Researcher: The target is endoribonuclease YbeY from Bacteria candidate phyla: MKVNIFNQSDYASVDKKRINSLIRKVVKGEGFQLANLNIVITDNNYLKKLNKMFFKKNRPTNVISFNMDEVCEIYVSRDKVKDTKDLYYYIIHGLLHIIGYDHRNKEEVKIMENKCLKYLEYIK

The starting nanobody, numbered sequentially like the target, is: QVQLQESGGGLVQAGGSLRLSCAASGTINPINTMGWYRQAPGKEREFVAAILLSGITKYADSVKGRFTISRDNAKNTVYLQMNSLKPEDTAVYYCAVLPLGGRRGPSQEYWGQGTQVTVSS

Computed backbone of the complex, before any changes:
């Protein structure tokens, strides 16, 4: 599994080693196979445009995930990231979407939230 | 500022092919999202295709299997190969790019001036 992290701004110091460790924990914990993962740290405006273009939704979001054959990508907005735990939460959230979780109803929201919190505790 | 130079439009017979090019210049490099939109007379501008820096693509349903988007990251250039052209493909084609946002400001979309594609029956 290859993980690449793109942050063109040098906007925030990101611990790439911790992010890589987190991703490997989630993938292993869920029994998922993943060849290549790109994490792109950007802003709300970028995600809004991407969401409209790819999903025909004209609303802001903090995370967009793509599952495209051999390559997966997670786009994360830094605009609402108050600390590194917010960033890790959005990465886990995006990864759970790639794995197949969703949040279309209250039960799914709770399952997804509980898994996010579970994996966040691994980083301490 | 990003500046866009489109080329490759023209008049072509139905069933024919054209290749559009759009070169981006400026201080922003690389540009993460590049794409094409089109506008026929009397209609709203519509999405045609987009390509991310990673190579992930999206196509409008009306062009899938006929159009191919590609990019040359060294030249900051996006291409649209248009095959099996139909009269319904007649439009002004616009290049659009969306760089990642940075420390100095949010991401901002940039548009080309457009290039005419006319497909005769």

Modeller: All structures and binding effects here are predicted by a model, not measured in experiments.

Researcher: What does p.Pro30Ala + p.Pro106Lys + p.Ser107Ile do to the binder? The prolines graze target Gln8 and Asp43 respectively, while Ser107 hydrogen-bonds to target Asp43 and Asn45 and rests on Tyr46.

Modeller: It is predicted to weaken binding greatly. Ala30 and Lys106 find no stable partner, and Ile107 loses the bonds to target Asp43. The missing hydroxyl may matter, though the replacements cannot be separated.

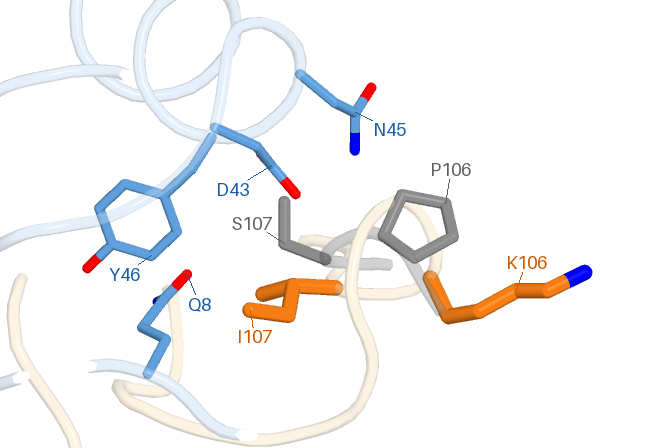
p.Ser107Ile and p.Pro106Lys near target Asp43, Asn45 and Tyr46, with old side chains gray, new ones orange and target residues blue. These views use one predicted model apiece and draw its polar contacts as dashes; the text follows the consensus of the predictions, so the two can differ.

Researcher: And p.Thr33Val + p.Ser107Tyr? Thr33, in CDR1, hydrogen-bonds to target Tyr46 and touches Met53.

Modeller: Predicted affinity is lower. The pose shifts, and Tyr107 bonds to the backbone of target Gln8 instead of Asp43 and Asn45. Val33 cannot replace threonine's bond to Tyr46. Both positions may suit small hydroxyl side chains.

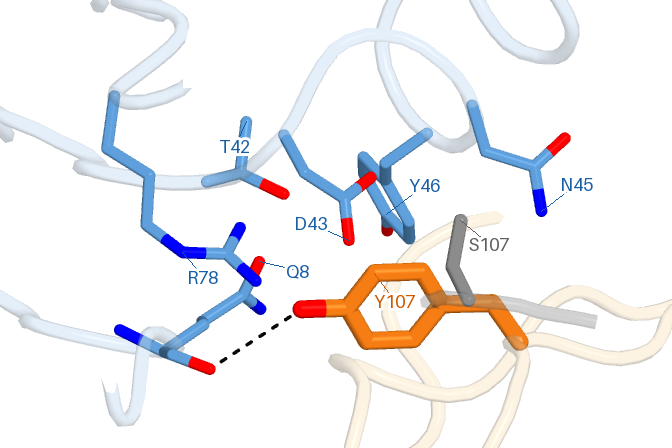
p.Ser107Tyr with target Gln8, Asp43, Asn45 and Tyr46.

Researcher: What about p.Ser54Tyr + p.Gly101Thr + p.Arg103Ile? Ser54, in CDR2, hydrogen-bonds to target Glu73. The other two, in CDR3, lightly touch the target around Ser9.

Modeller: That variant comes out far behind in the prediction. With no reliable pose, the cause is uncertain, but tyrosine may be too large for serine's place beside target Glu73.

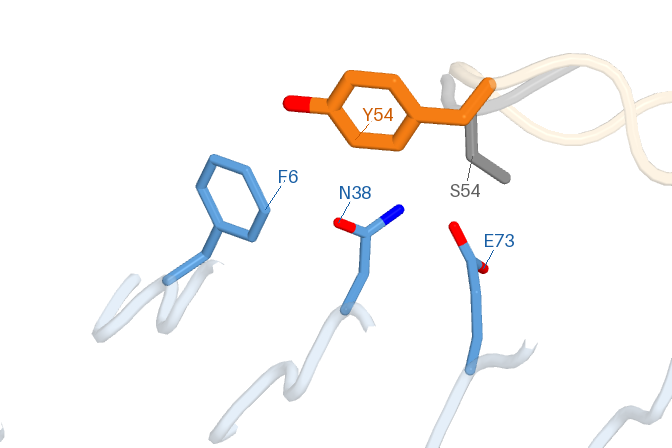
p.Ser54Tyr with target Phe6, Asn38 and Glu73.

Researcher: Framework residue Lys58 lies against target Phe54. How does p.Lys58Tyr fare?

Modeller: It is much less likely to bind, by the model, and has no dependable placement. Lysine's flexible chain may fit against that target ring where a rigid aromatic cannot.

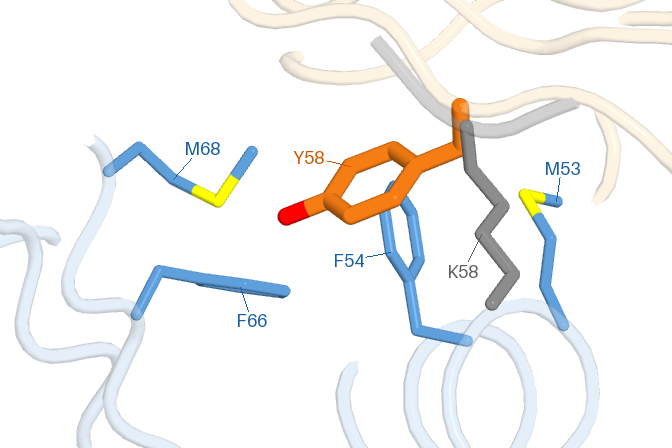
p.Lys58Tyr, overlaid on the parent's pose, with target Met53, Phe54, Phe66 and Met68.

Researcher: Consider p.Pro30His + p.Leu52Pro + p.Gly102Asn. Leu52 nestles against target Phe54, Phe66 and Tyr75, while the others only skim the target.

Modeller: The combination is computed to be strongly unfavorable, and the model cannot place it confidently. Proline could shorten the hydrophobic reach and distort CDR2, although its share is not isolated.

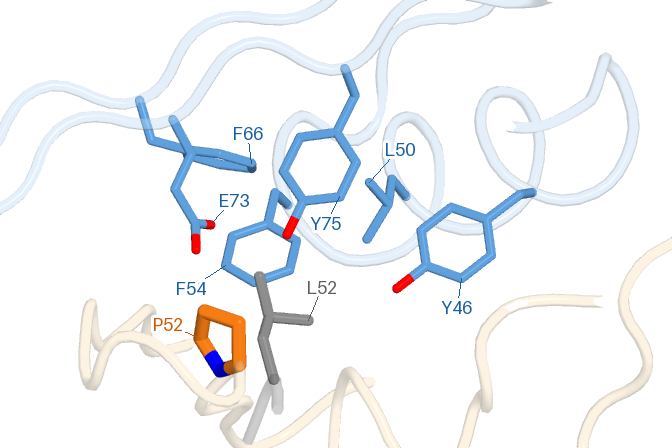
p.Leu52Pro with target Phe54, Phe66 and Tyr75.

Researcher: And p.Ser54His + p.Leu100Asn + p.Ser107Leu? Alongside the serines' hydrogen bonds, Leu100 contacts target Gln8, Val40 and Tyr46.

Modeller: Predicted affinity is far lower, with no trustworthy pose. Enlarging both serines and making a hydrophobic contact polar could each contribute. The starting design remains the parent.

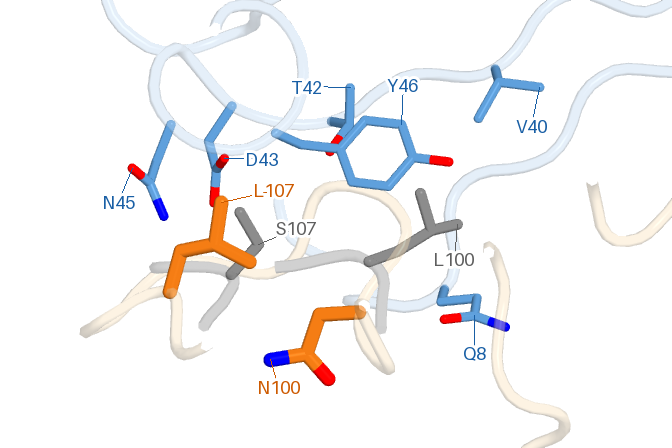
p.Ser107Leu and p.Leu100Asn, overlaid on the parent's pose, with target Val40, Asp43, Asn45 and Tyr46.

Researcher: What happens with p.Ile31Tyr + p.Ile56Tyr? Ile31 has no lasting contact, and Ile56 touches target Phe66, Met68 and Glu73.

Modeller: This pair is predicted to strengthen binding and becomes the parent. Tyr31 reaches target Phe6, Val40 and Tyr75 and hydrogen-bonds to Glu73. Tyr56 meets target Phe54, Phe66 and Met68. The rings probably cover more hydrophobic surface, but neither can be credited alone.

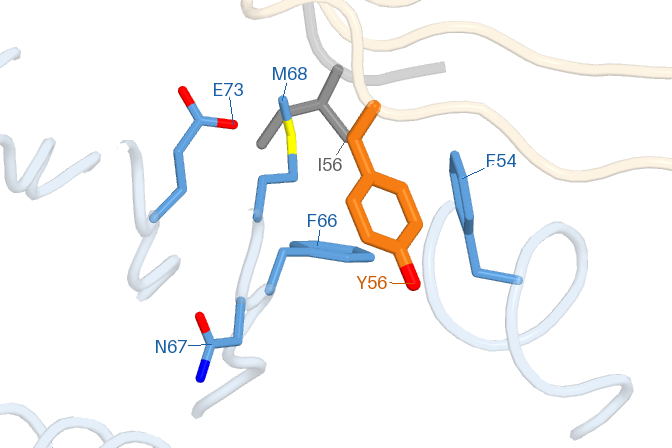
p.Ile56Tyr with target Phe54, Phe66, Met68 and Glu73.

Researcher: Gly102 just brushes target Ser9. What about p.Gly102Lys?

Modeller: Predicted affinity is essentially unchanged, so the parent stays. Lys102 only grazes target Gln8 and Asp10, without forming a salt bridge.

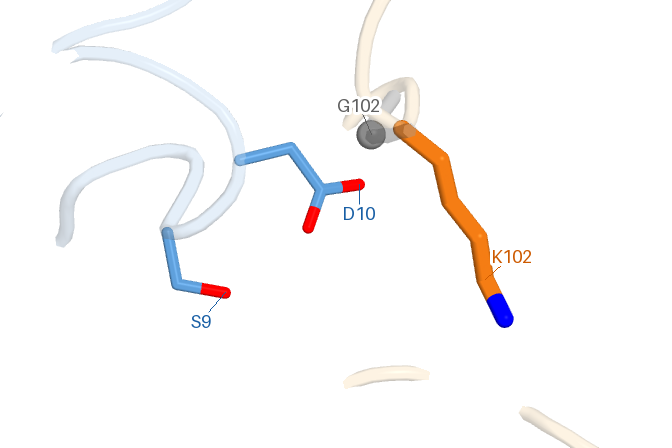
p.Gly102Lys with target Ser9 and Asp10.

Researcher: And p.Asn29Gln + p.Pro99Glu + p.Gly102Arg? Asn29 has no regular partner, Pro99 skims target Tyr46, and Gly102 skims Ser9.

Modeller: It comes out ahead in the prediction, and all three carry forward. None of the new side chains makes substantial contact. Elsewhere, binder Asn32 gains target Val40 and Tyr75, and binder Leu53 takes over from Tyr31 on target Phe6. The benefit may come indirectly from loop shape.

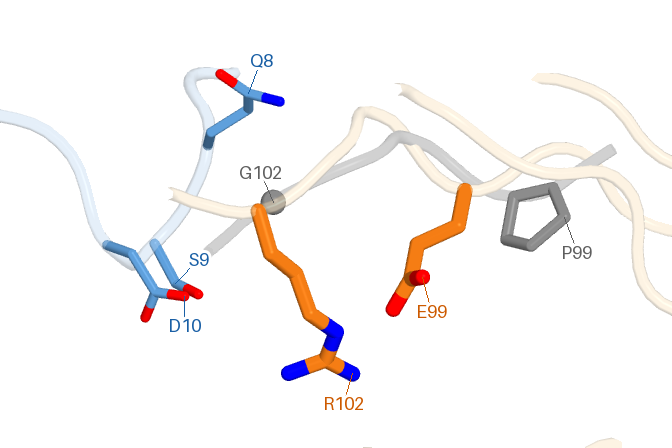
p.Gly102Arg and p.Pro99Glu with target Gln8, Ser9 and Asp10.

Researcher: Pro30 has no persistent contact in this parent. What does p.Pro30Ile do?

Modeller: It is computed to be unfavorable. Ile30 finds no partner either, and binder Tyr31 gains contacts while Asn32 and Thr33 lose some. Proline's constrained backbone may help organize CDR1.

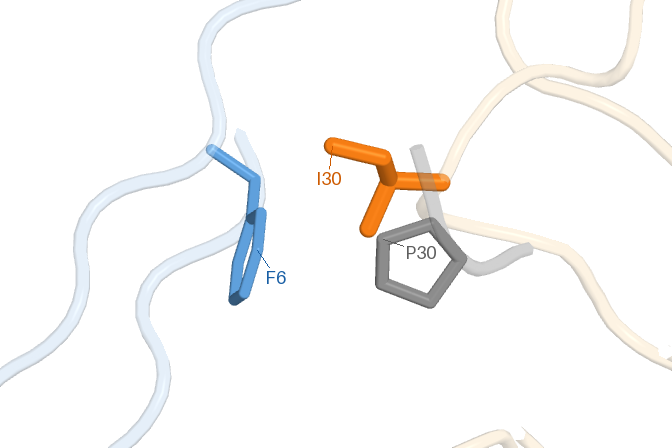
p.Pro30Ile with target Phe6.

Researcher: How about p.Arg102Thr, where arginine lightly touches target Gln8 and Asp10?

Modeller: The prediction is about level, and Arg102 stays. Thr102 has only glancing contacts, with target Gln8, Tyr11 and Arg78. Positive charge seems unnecessary here.

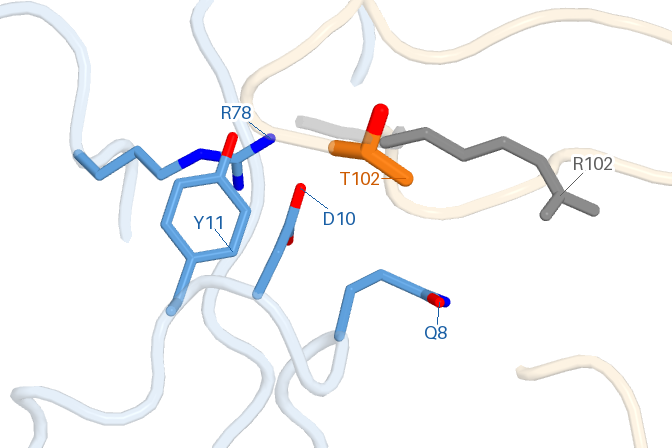
p.Arg102Thr with target Gln8, Asp10, Tyr11 and Arg78.

Researcher: Gly101 now hydrogen-bonds through its backbone to target Gln8. What about p.Gly101Leu?

Modeller: That is predicted to weaken binding. The bond disappears, as do backbone bonds from binder Leu100 to target Thr42 and binder Arg103 to target Asp10. Glycine probably allows a close approach that a side chain disrupts.

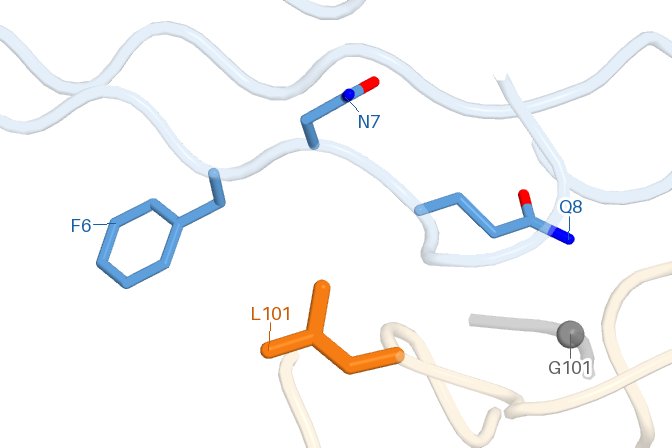
p.Gly101Leu, with the parent overlaid on the new pose, beside target Phe6, Asn7 and Gln8.

Researcher: And p.Tyr56Glu + p.Arg103Lys? Tyr56 covers target Phe54, Phe66 and Met68. Arg103 rests on target Asp10 and bonds to it through its backbone.

Modeller: The variant is less likely to bind, by the model. Glu56 keeps the same neighbors, but a carboxylate probably suits that hydrophobic patch poorly. Lys103 bonds to target Ser9 instead, which may also matter.

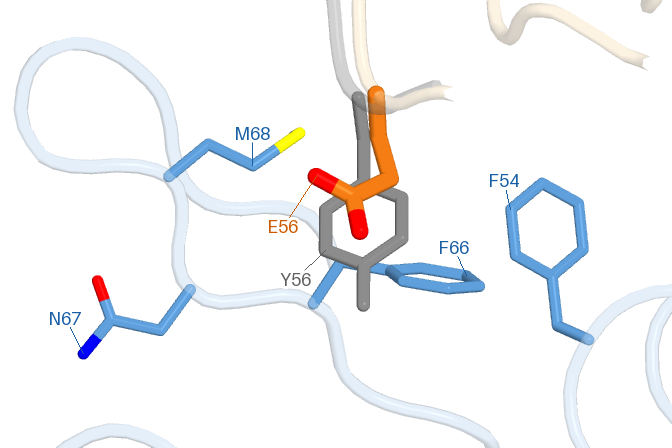
p.Tyr56Glu with target Phe54, Phe66 and Met68.

Researcher: Leu53 sits against target Phe6. How does p.Leu53Tyr fare?

Modeller: Predicted affinity is higher, making this the parent. Tyr53 itself has no stable contact. Instead, binder Pro30 and Tyr31 settle onto target Phe6, and Tyr31 also reaches Asn38, while binder Asn32 loses target Val40 and Tyr75. The replacement may let CDR1 seat better.

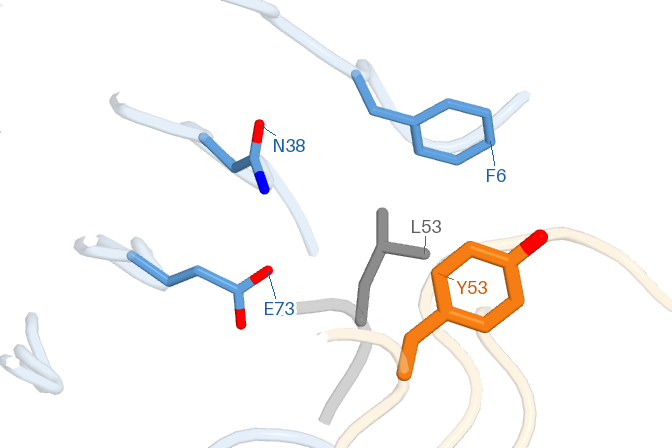
p.Leu53Tyr with target Phe6, Asn38 and Glu73.

Researcher: What about p.Tyr56Met + p.Glu109Asp? Tyr56 still covers its hydrophobic patch, and Glu109 forms a salt bridge with target Lys49.

Modeller: It comes out behind in the prediction. Both new residues keep their partners, so those contacts do not explain it. Losing the ring or shortening the acid could worsen the fit, and binder Gly101 also loses its bond to target Gln8.

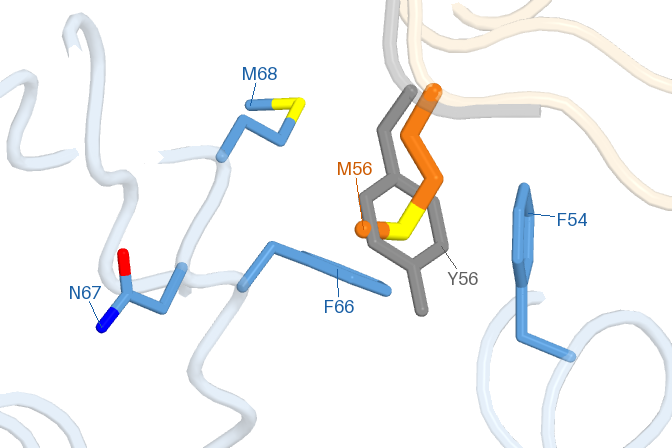
p.Tyr56Met with target Phe54, Phe66 and Met68.

Researcher: And p.Leu52Tyr, where leucine contacts target Phe54 and Phe66?

Modeller: It is predicted to weaken binding sharply, leaving no credible pose. As the only replacement, it suggests that this site cannot accommodate a large ring.

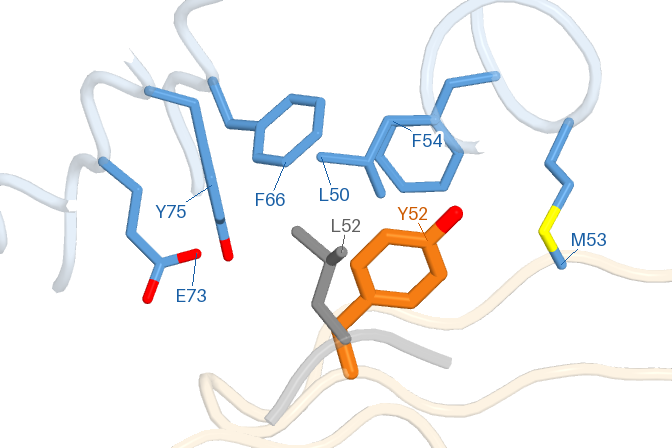
p.Leu52Tyr with target Leu50, Phe54, Phe66 and Tyr75.

Researcher: Consider p.Tyr31His + p.Leu52Met + p.Tyr56Val. Tyr31 touches target Phe6, Asn38 and Val40, with a backbone bond to Tyr46. Leu52 and Tyr56 share target Phe54 and Phe66.

Modeller: Predicted affinity is much lower. His31 loses target Asn38 and Val40, and Val56 loses Phe66. Met52 adds target Leu50 and Tyr75, but its own effect is unknown. Shrinking both tyrosines plausibly leaves hydrophobic surface uncovered.

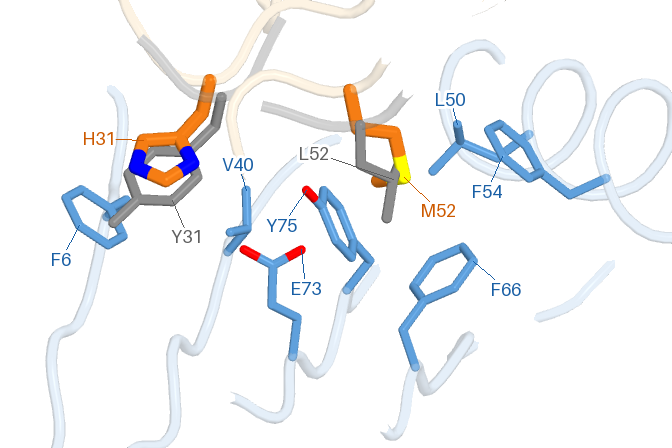
p.Tyr31His and p.Leu52Met with target Phe6, Val40, Phe54, Phe66 and Tyr75.

Researcher: Ile51 scarcely reaches target Phe54. What does p.Ile51Val do?

Modeller: It is computed to be roughly neutral and is not kept. Val51 is equally peripheral, so the lost carbon probably matters little.

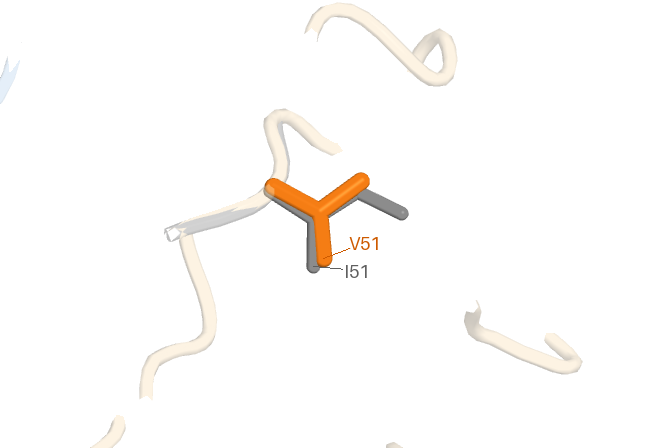
p.Ile51Val, with no target residue close enough to draw.

Researcher: Which design is best overall?

Modeller: The one carrying p.Asn29Gln + p.Ile31Tyr + p.Leu53Tyr + p.Ile56Tyr + p.Pro99Glu + p.Gly102Arg. It comes out far ahead of the start in the prediction, with a confidently modelled interface. Its sequence is: QVQLQESGGGLVQAGGSLRLSCAASGTIQPYNTMGWYRQAPGKEREFVAAILYSGYTKYADSVKGRFTISRDNAKNTVYLQMNSLKPEDTAVYYCAVLELGRRRGPSQEYWGQGTQVTVSS

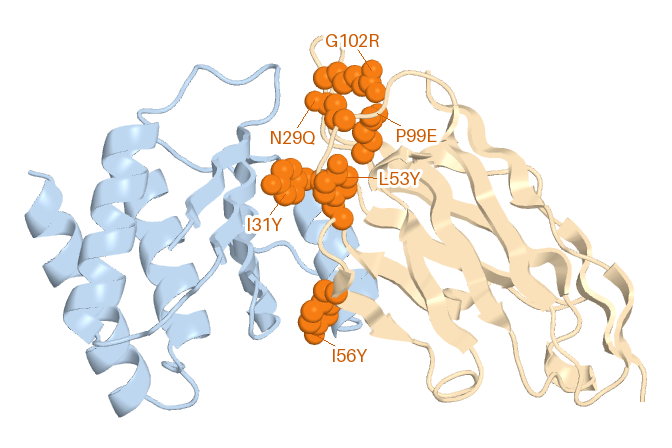
The final complex, with the target pale blue, the binder pale orange and side chains that differ from the start as orange spheres.

Researcher: What does this target want from a binder?

Modeller: The predictions favor covering two hydrophobic areas. Target Phe54, Phe66 and Met68 take an aromatic at binder position 56, supported by Leu52 and the flexible Lys58. Target Phe6 and Val40 take Tyr31 and Leu100, with Pro30 alongside. Tyrosine is also favored at binder position 53, apparently indirectly.

Around these, the predictions favor small hydroxyl side chains: binder Thr33 for target Tyr46, Ser54 for Glu73, and Ser107 for Gln8, Thr42 and Asp43. Binder Leu98 rests on target Tyr46 and Lys49, and Glu109 pairs with that lysine. Several of these preferences rest on combined replacements and are tentative.

The clearest things to avoid in the binder are tyrosine at 52 or 58 and bulky substitutes for Pro30 or Gly101. Enlarging the bonding serines or giving up Tyr56 also looks unfavorable, while positions 51 and 102 appear tolerant.